Student: The target is TsaE, a tRNA threonylcarbamoyladenosine biosynthesis protein from Desulfobacteraceae: MKEIISQSPEQTQEPARRLGHYIREQHLSCAMALTGDLGCGKTCFVQGLAGGLEIEEGYYITSPTFTIMNEYPAGKMRLCHLDLYRLSDPDELEYIGIEDQMGQNSVTVVEWPDLLIETGFIFDLYIHFEFDADFNRKITFSPSGQAGTNLLSNLSL

The starting design is a 64-residue minibinder: RRLTPAERAAVDERNRINNRFDDVYAELWPRKDKAGSEASAEAIREEMVRELEEFQRQLRAALQ

Predicted starting complex, target first:
Amino acid sequence: MKEIISQSPEQTQEPARRLGHYIREQHLSCAMALTGDLGCGKTCFVQGLAGGLEIEEGYYITSPTFTIMNEYPAGKMRLCHLDLYRLSDPDELEYIGIEDQMGQNSVTVVEWPDLLIETGFIFDLYIHFEFDADFNRKITFSPSGQAGTNLLSNLSL
Amino acid sequence: RRLTPAERAAVDERNRINNRFDDVYAELWPRKDKAGSEASAEAIREEMVRELEEFQRQLRAALQ
């Protein structure tokens, strides 16, 4: 587990950018769960991650609230950004074809992941966003398995 | 799938609301840090709470 205190959008994006760069350099397929209330920095983090992955020019990170999933090309990789906020039933997960997105050369980031976690899905990295008493953005990273541990080790640099 | 005009408008509004809050956060946090007293820092912190609550209210409405 690792904790980062962010005092600006830039300080939120910097660790995300480093992570994205590492994933791109190593051609890693991985999945990340993002939890936390509105305003705590989840979207800002995804923007930094997209930067580090070097998403193709002309694409902008936008909320996938209505599309459920947005895909962004990044060379041989792709970023799959999911938002499950509007879903209420596990059966709806079949419609989005989530297992098809967990394939080769994809980085999957899921906001509001509770419904997917309830099905037994295990992410490589769990990232929780909250405000602390001084109104800093506190970001807590919890790894799962060796893939998650390796990702977290590269945040320390 | 192609978004309806209403869905596109909602996505655009969410993006606008998110961007505005990050700008507010970037403006207010340094002022709180540089406040000359705990009373001044607390006043700014309370302003940040009000801005966050308004942002969340607006965003939840846009997601409906």

How does it sit?

Tutor: Its two helices lie across target Phe131 and Phe135 and the target loops carrying Leu38, Phe66 and Tyr85. All structures and outcomes here are computed predictions, judged at the interface, rather than measurements. Each mutant makes substitutions in the working design, the best binder so far, and is compared with it.

Student: What does Tyr25 to Leu do?

Tutor: Tyr25 hydrogen-bonds to the target backbone at Ser6, Phe135 and Arg137 and rests against target Phe131. The mutant scores below the start, with an uncertain pose. Leucine may lack the reach and hydroxyl this arrangement uses.

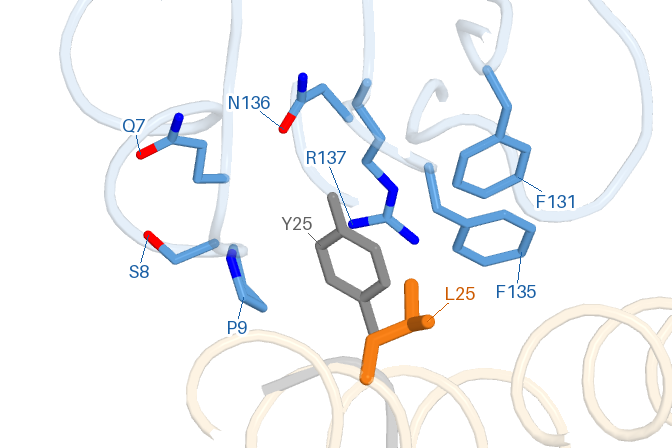
Tyr25 to Leu overlaid on the earlier pose, old side chain gray and new orange, with target residues including Phe135 and Arg137 in blue. Only one of the repeated predictions is pictured each time, with dashes for its possible hydrogen bonds; the description keeps to bonds found in a majority of the models.

Student: And Ala62 to Val?

Tutor: Ala62 only grazes target Phe66. The modelled interaction gets stronger, so Val62 joins the working design. Valine also just brushes that ring, and its contacts don't explain the gain.

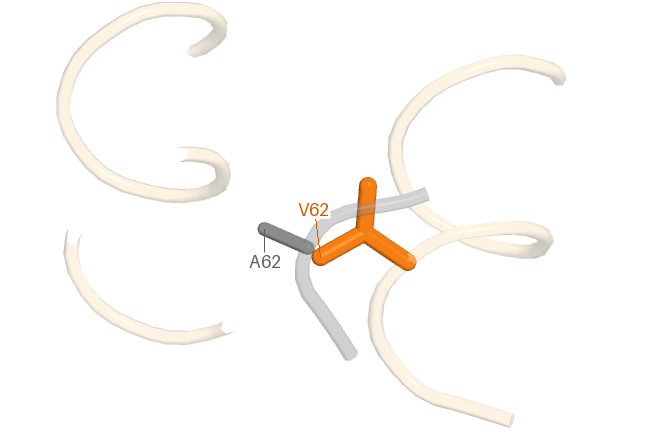
Ala62 to Val, with no target residue near enough to draw.

Student: Gln56 to Tyr with Leu63 to Glu?

Tutor: Gln56 hydrogen-bonds to the backbone of target Leu38, while Leu63 nestles among target Thr65, Phe66 and Tyr85. The pair scores far below the working design and has no reliable pose. Burying a charge beside aromatic rings could be costly, but neither substitution is isolated.

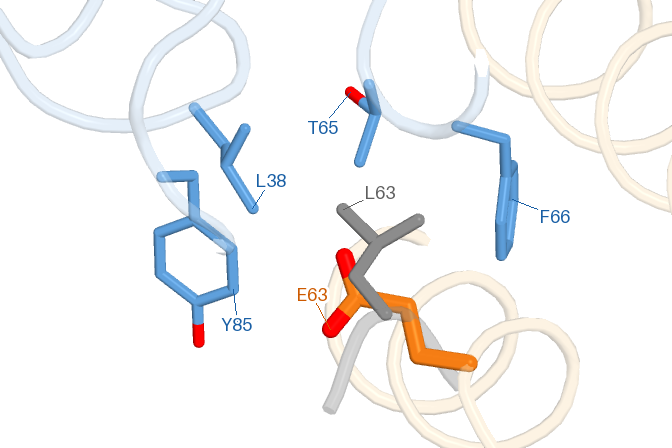
Leu63 to Glu near target Thr65, Phe66 and Tyr85.

Student: What about Met48 to Ile and Leu52 to Val?

Tutor: Both original residues touch target Phe135, and Leu52 also meets target Phe131. This mutant is inferior by the score. Those contacts persist, but binder Tyr25 loses its hold on target Phe135. Side chains branching close to the backbone may fit this patch less well.

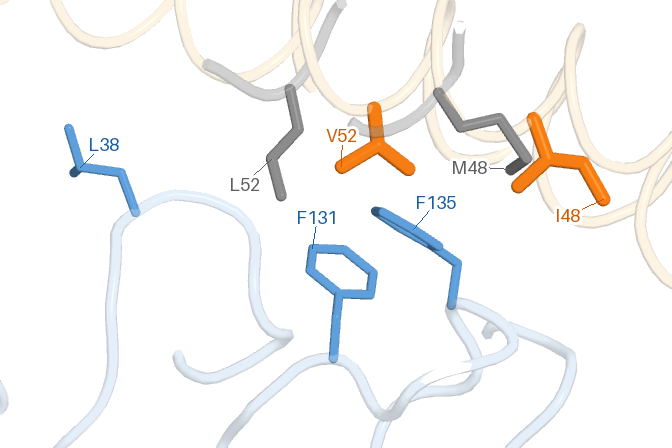
Met48 to Ile and Leu52 to Val beside target Phe131 and Phe135.

Student: Glu7 to Ala with Leu63 to Phe?

Tutor: Glu7 and Leu63 both lean on target Phe66. The modelled interaction gets much weaker, and the binder's placement is doubtful. Phenylalanine might crowd the site, or alanine might leave a gap.

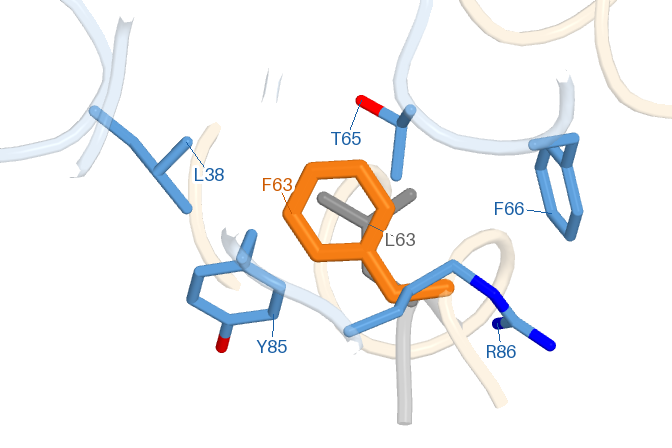
Leu63 to Phe near target Phe66, Tyr85 and Arg86.

Student: How does Arg60 to Met fare?

Tutor: Arg60 forms a salt bridge with target Asp37. Replacing it is predicted to diminish binding greatly. Methionine touches target Leu38 instead, which apparently cannot make up for the charge pair.

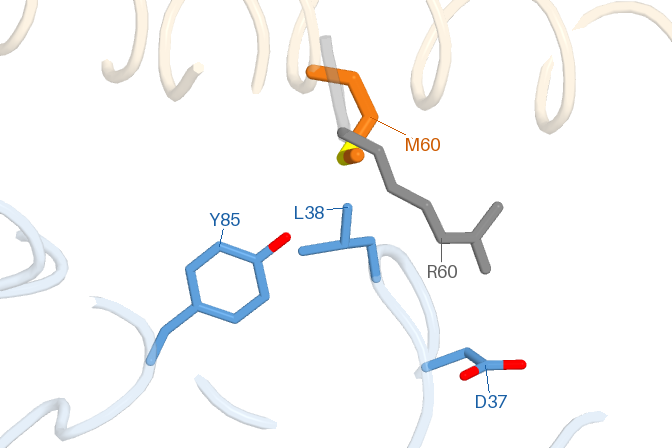
Arg60 to Met beside target Asp37 and Leu38.

Student: And Leu63 to Lys?

Tutor: Leu63 sits against target Thr65, Phe66 and Tyr85. The mutant scores far below the working design, with no dependable pose. As a lone substitution, it suggests that this largely nonpolar niche suits leucine better than a charged chain.

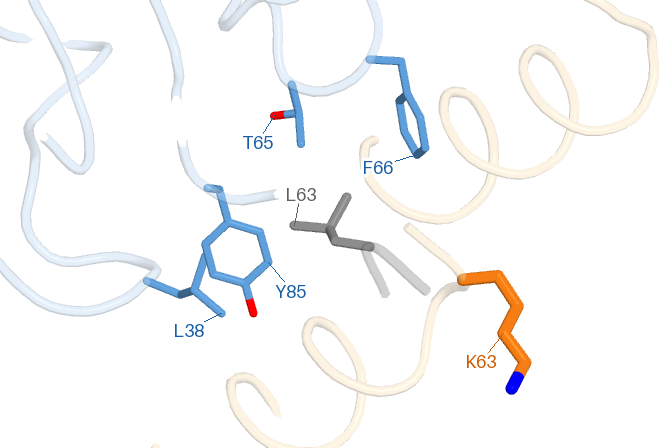
Leu63 to Lys overlaid on the earlier pose, near target Phe66 and Tyr85.

Student: Arg60 to Phe?

Tutor: Arg60 pairs with target Asp37. Phenylalanine is far inferior by the score, and its position is unresolved. Like methionine, it offers that aspartate no positive charge, a plausible shared cause.

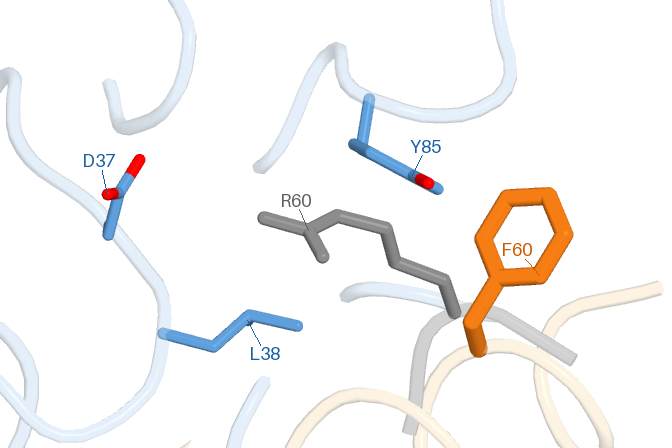
Arg60 to Phe near target Asp37, Leu38 and Tyr85.

Student: What about Arg14 to Gln with Tyr25 to Leu?

Tutor: Arg14 hydrogen-bonds to target Thr62 and the target backbone at Ser63; Tyr25 touches target Phe135 and bonds to its backbone. Together they are predicted to boost binding, and both are kept. Gln14 bonds to target Ser63, Leu25 meets target Phe135, and binder Arg45 and Phe55 gain contacts. Leu25 alone scores below the start, so glutamine may be the helpful partner, but the background now also includes Val62.

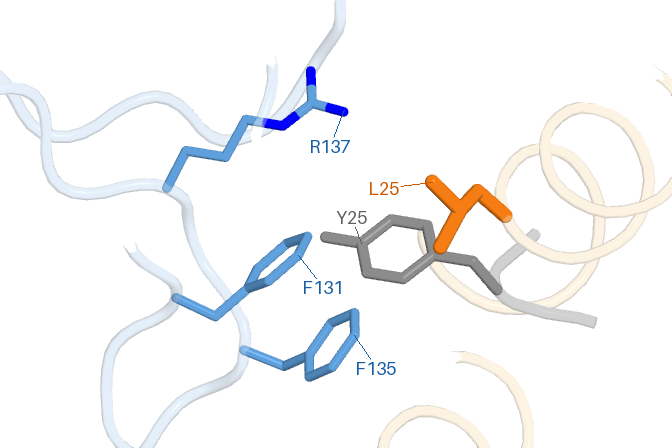
Tyr25 to Leu beside target Phe131, Phe135 and Arg137.

Student: Glu7 to Trp and Ala10 to Ile?

Tutor: Both original side chains lie against target Phe66. The modelled interaction gets far weaker, and no trustworthy pose emerges. There may be too little room for the added bulk.

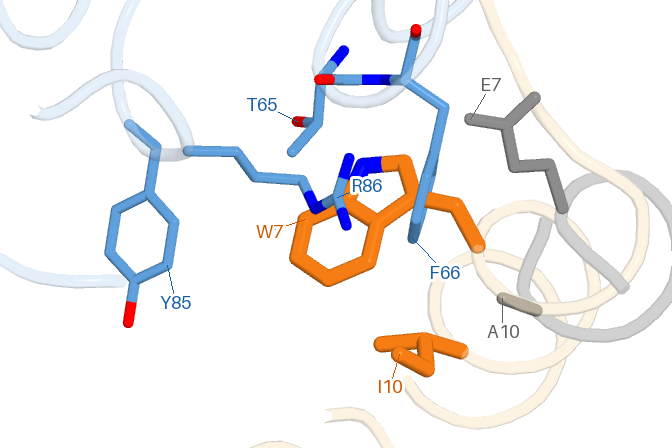
Glu7 to Trp and Ala10 to Ile overlaid on the earlier pose, near target Phe66.

Student: Suppose Ala10 to Ile comes with Leu52 to Ile?

Tutor: Ala10 touches target Phe66, and Leu52 touches target Phe131 and Phe135. This scores far below the working design, with uncertain placement. Ile10, shared with the previous mutant, is a suspect, though not isolated.

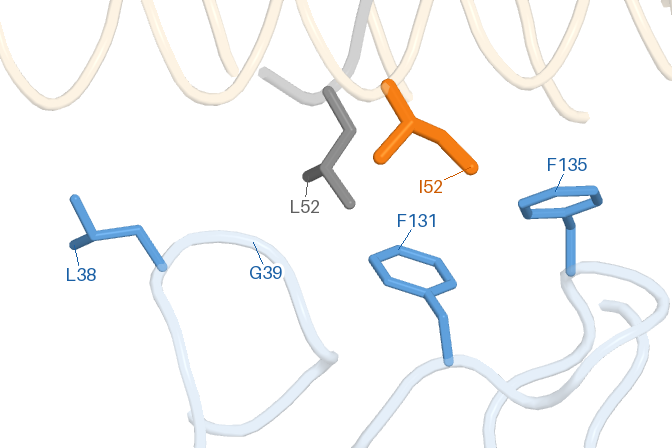
Leu52 to Ile near target Phe131 and Phe135.

Student: Val49 to Lys with Phe55 to Met?

Tutor: Val49 contacts target Phe135, while Phe55 covers target Leu38 and Gly39. The mutant is superior by the score and becomes the working design. Lys49 still meets target Phe135, probably through its hydrocarbon stem, and Met55 touches target Gly39. Binder Phe21 gains contact with target Phe131, and binder Asp22 forms a salt bridge to target Arg137, so the benefit may come from the interface resettling.

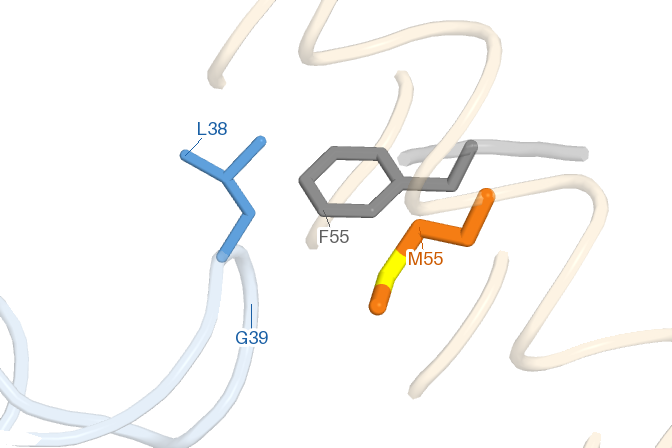
Phe55 to Met beside target Leu38 and Gly39.

Student: And Leu3 to Gln with Met55 to Leu?

Tutor: Leu3 rests on target Thr67, and Met55 on target Gly39. The pair is predicted to diminish binding sharply. Gln3 keeps its contact, but Leu55 has no steady partner, and binder Arg1 lets go of target Phe66 and Thr67. Either loss could matter.

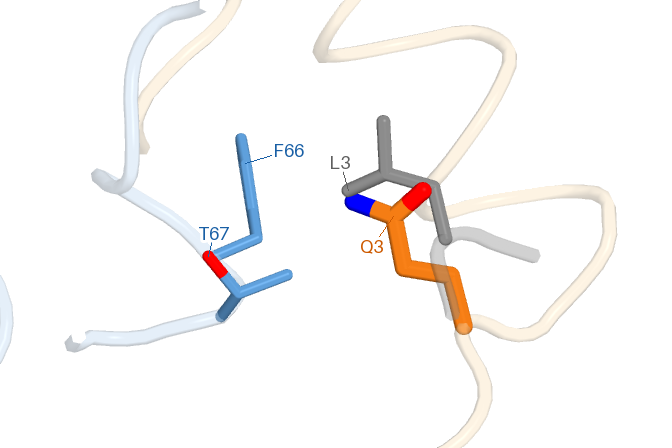
Leu3 to Gln beside target Phe66 and Thr67.

Student: Gln14 to Asn and Trp29 to Ser?

Tutor: Gln14 bonds to target Ser63; Trp29 touches target Gln7 and Phe135 and bonds to the target backbone at Asp134. The result is far inferior by the score, with an unreliable pose. Both replacements are shorter and may not reach those partners.

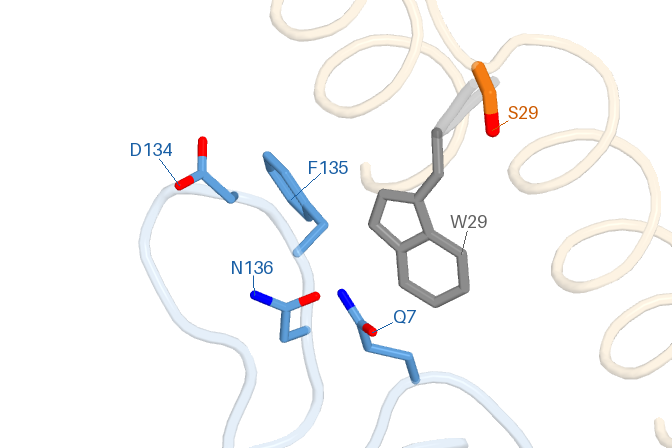
Trp29 to Ser overlaid on the earlier pose, near target Gln7, Asp134 and Phe135.

Student: What about Asp22 to Val with Lys49 to Trp?

Tutor: Asp22 pairs with target Arg137, and Lys49 lies along target Phe135. The modelled interaction gets much weaker. Trp49 reaches target Phe131 and Phe135, but Val22 makes no stable contact and binder Trp29 loses its hydrogen bond. Extra aromatic packing seemingly cannot offset the polar losses.

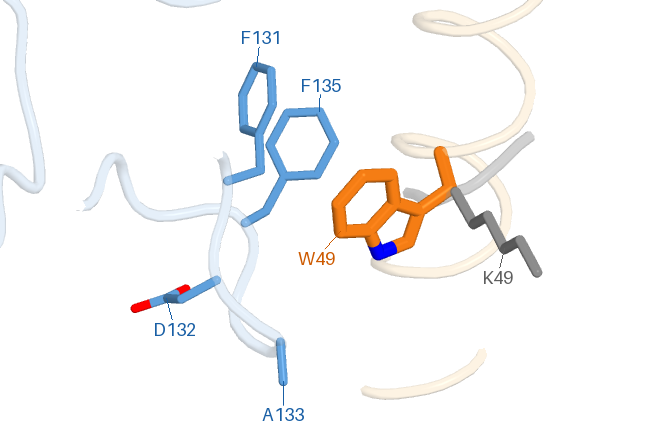
Lys49 to Trp near target Phe131 and Phe135.

Student: Arg45 to Phe?

Tutor: Arg45 now forms a salt bridge with target Asp134. The mutant scores far below the working design. Phe45 meets target Phe135, while binder Trp29 and Lys32 each lose a contact with target Asp134. Arginine probably helps anchor that acidic loop.

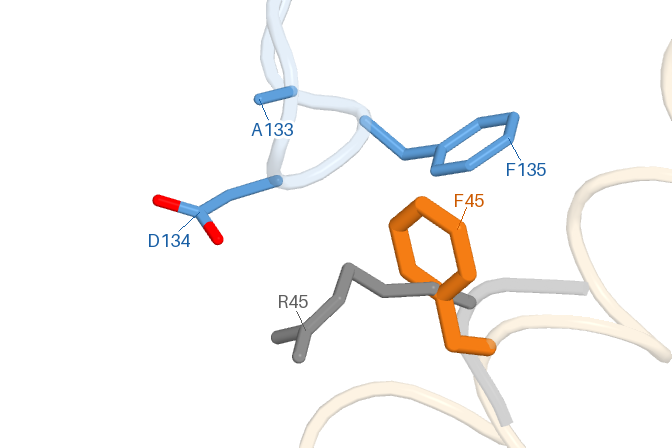
Arg45 to Phe beside target Asp134 and Phe135.

Student: Leu25 to Arg with Arg60 to Asn?

Tutor: Here Leu25 only skims target Phe131, Phe135 and Arg137, and Arg60 rests on target Leu38. This is predicted to diminish binding greatly. Arg25 hydrogen-bonds to target Asp134, Phe135 and Asn136, and Asn60 to target Tyr85, but binder Lys32 loses its salt bridge to target Asp134. The new bonds may not repay the cost of taking polar groups out of water.

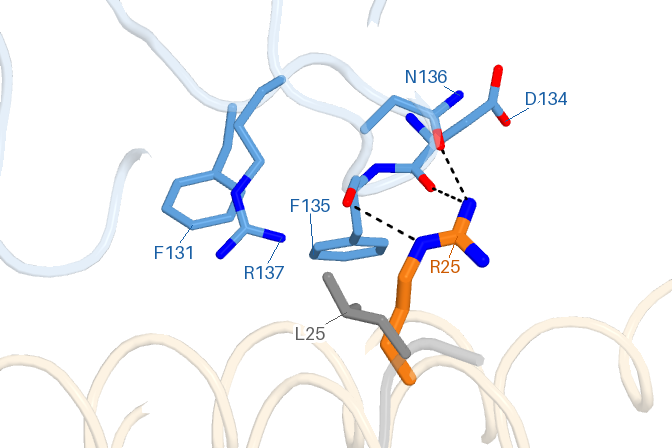
Leu25 to Arg near target Asp134, Phe135 and Asn136.

Student: And Lys49 to Ala with Leu63 to Glu?

Tutor: Lys49 touches target Phe135, and Leu63 occupies its niche by target Phe66 and Tyr85. The modelled interaction gets weaker. Ala49 keeps its contact, but Glu63 retains only target Thr65, again suggesting that charge suits the niche poorly.

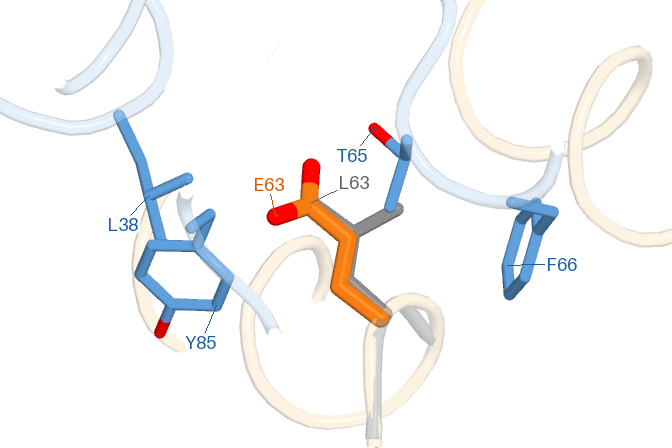
Leu63 to Glu beside target Thr65, Phe66 and Tyr85.

Student: Gln14 to Arg with Met48 to Ile?

Tutor: Gln14 bonds to target Ser63, and Met48 contacts target Phe135. The mutant scores below the working design. Arg14 bonds to target Thr62, Ser63 and Thr65, and Ile48 keeps its contact, but binder Lys32 and Gln56 lose some packing. The contacts don't reveal which substitution is responsible.

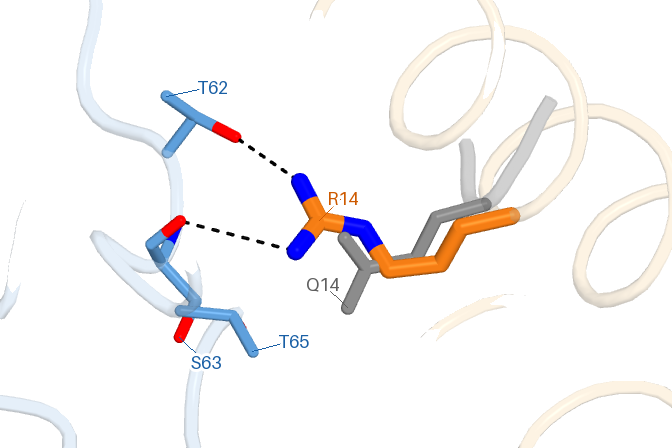
Gln14 to Arg near target Thr62, Ser63 and Thr65.

Student: Which design is best overall?

Tutor: The one carrying Ala62 to Val, Arg14 to Gln, Tyr25 to Leu, Val49 to Lys and Phe55 to Met. It scores far above the start, with a confidently predicted interface: RRLTPAERAAVDEQNRINNRFDDVLAELWPRKDKAGSEASAEAIREEMKRELEEMQRQLRAVLQ

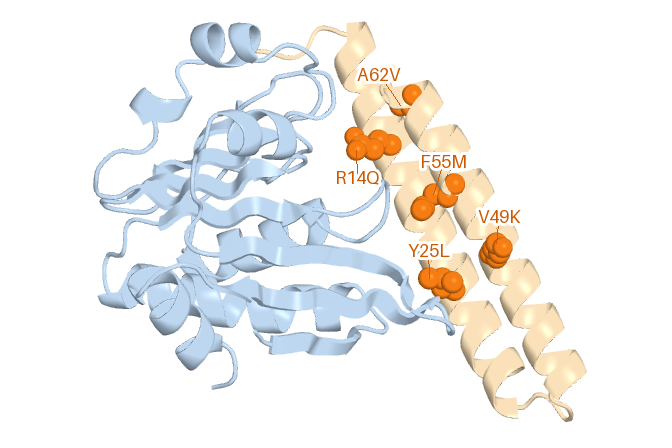
The final complex, target pale blue and binder pale orange, with side chains that differ from the start as orange spheres.

Student: So what does this target want from a binder?

Tutor: The predictions favor well-fitted nonpolar side chains: binder Phe21, Trp29, Met48 and Leu52 around target Phe131 and Phe135, Met55 and Leu59 along the target's Leu38 loop, and Leu63 beside target Phe66 and Tyr85. Around these they favor complementary charges, with binder Arg45 and Lys32 facing target Asp134, Asp22 facing target Arg137, and arginine kept at binder position 60. Binder Gln14, Leu25, Lys49 and Met55 are supported only in combination, while Val62 helps for unclear reasons.

They disfavor charge at binder position 63, hydrophobic replacements for Arg45 or Arg60, and probably extra bulk at Ala10 or branching near the backbone at Met48 and Leu52.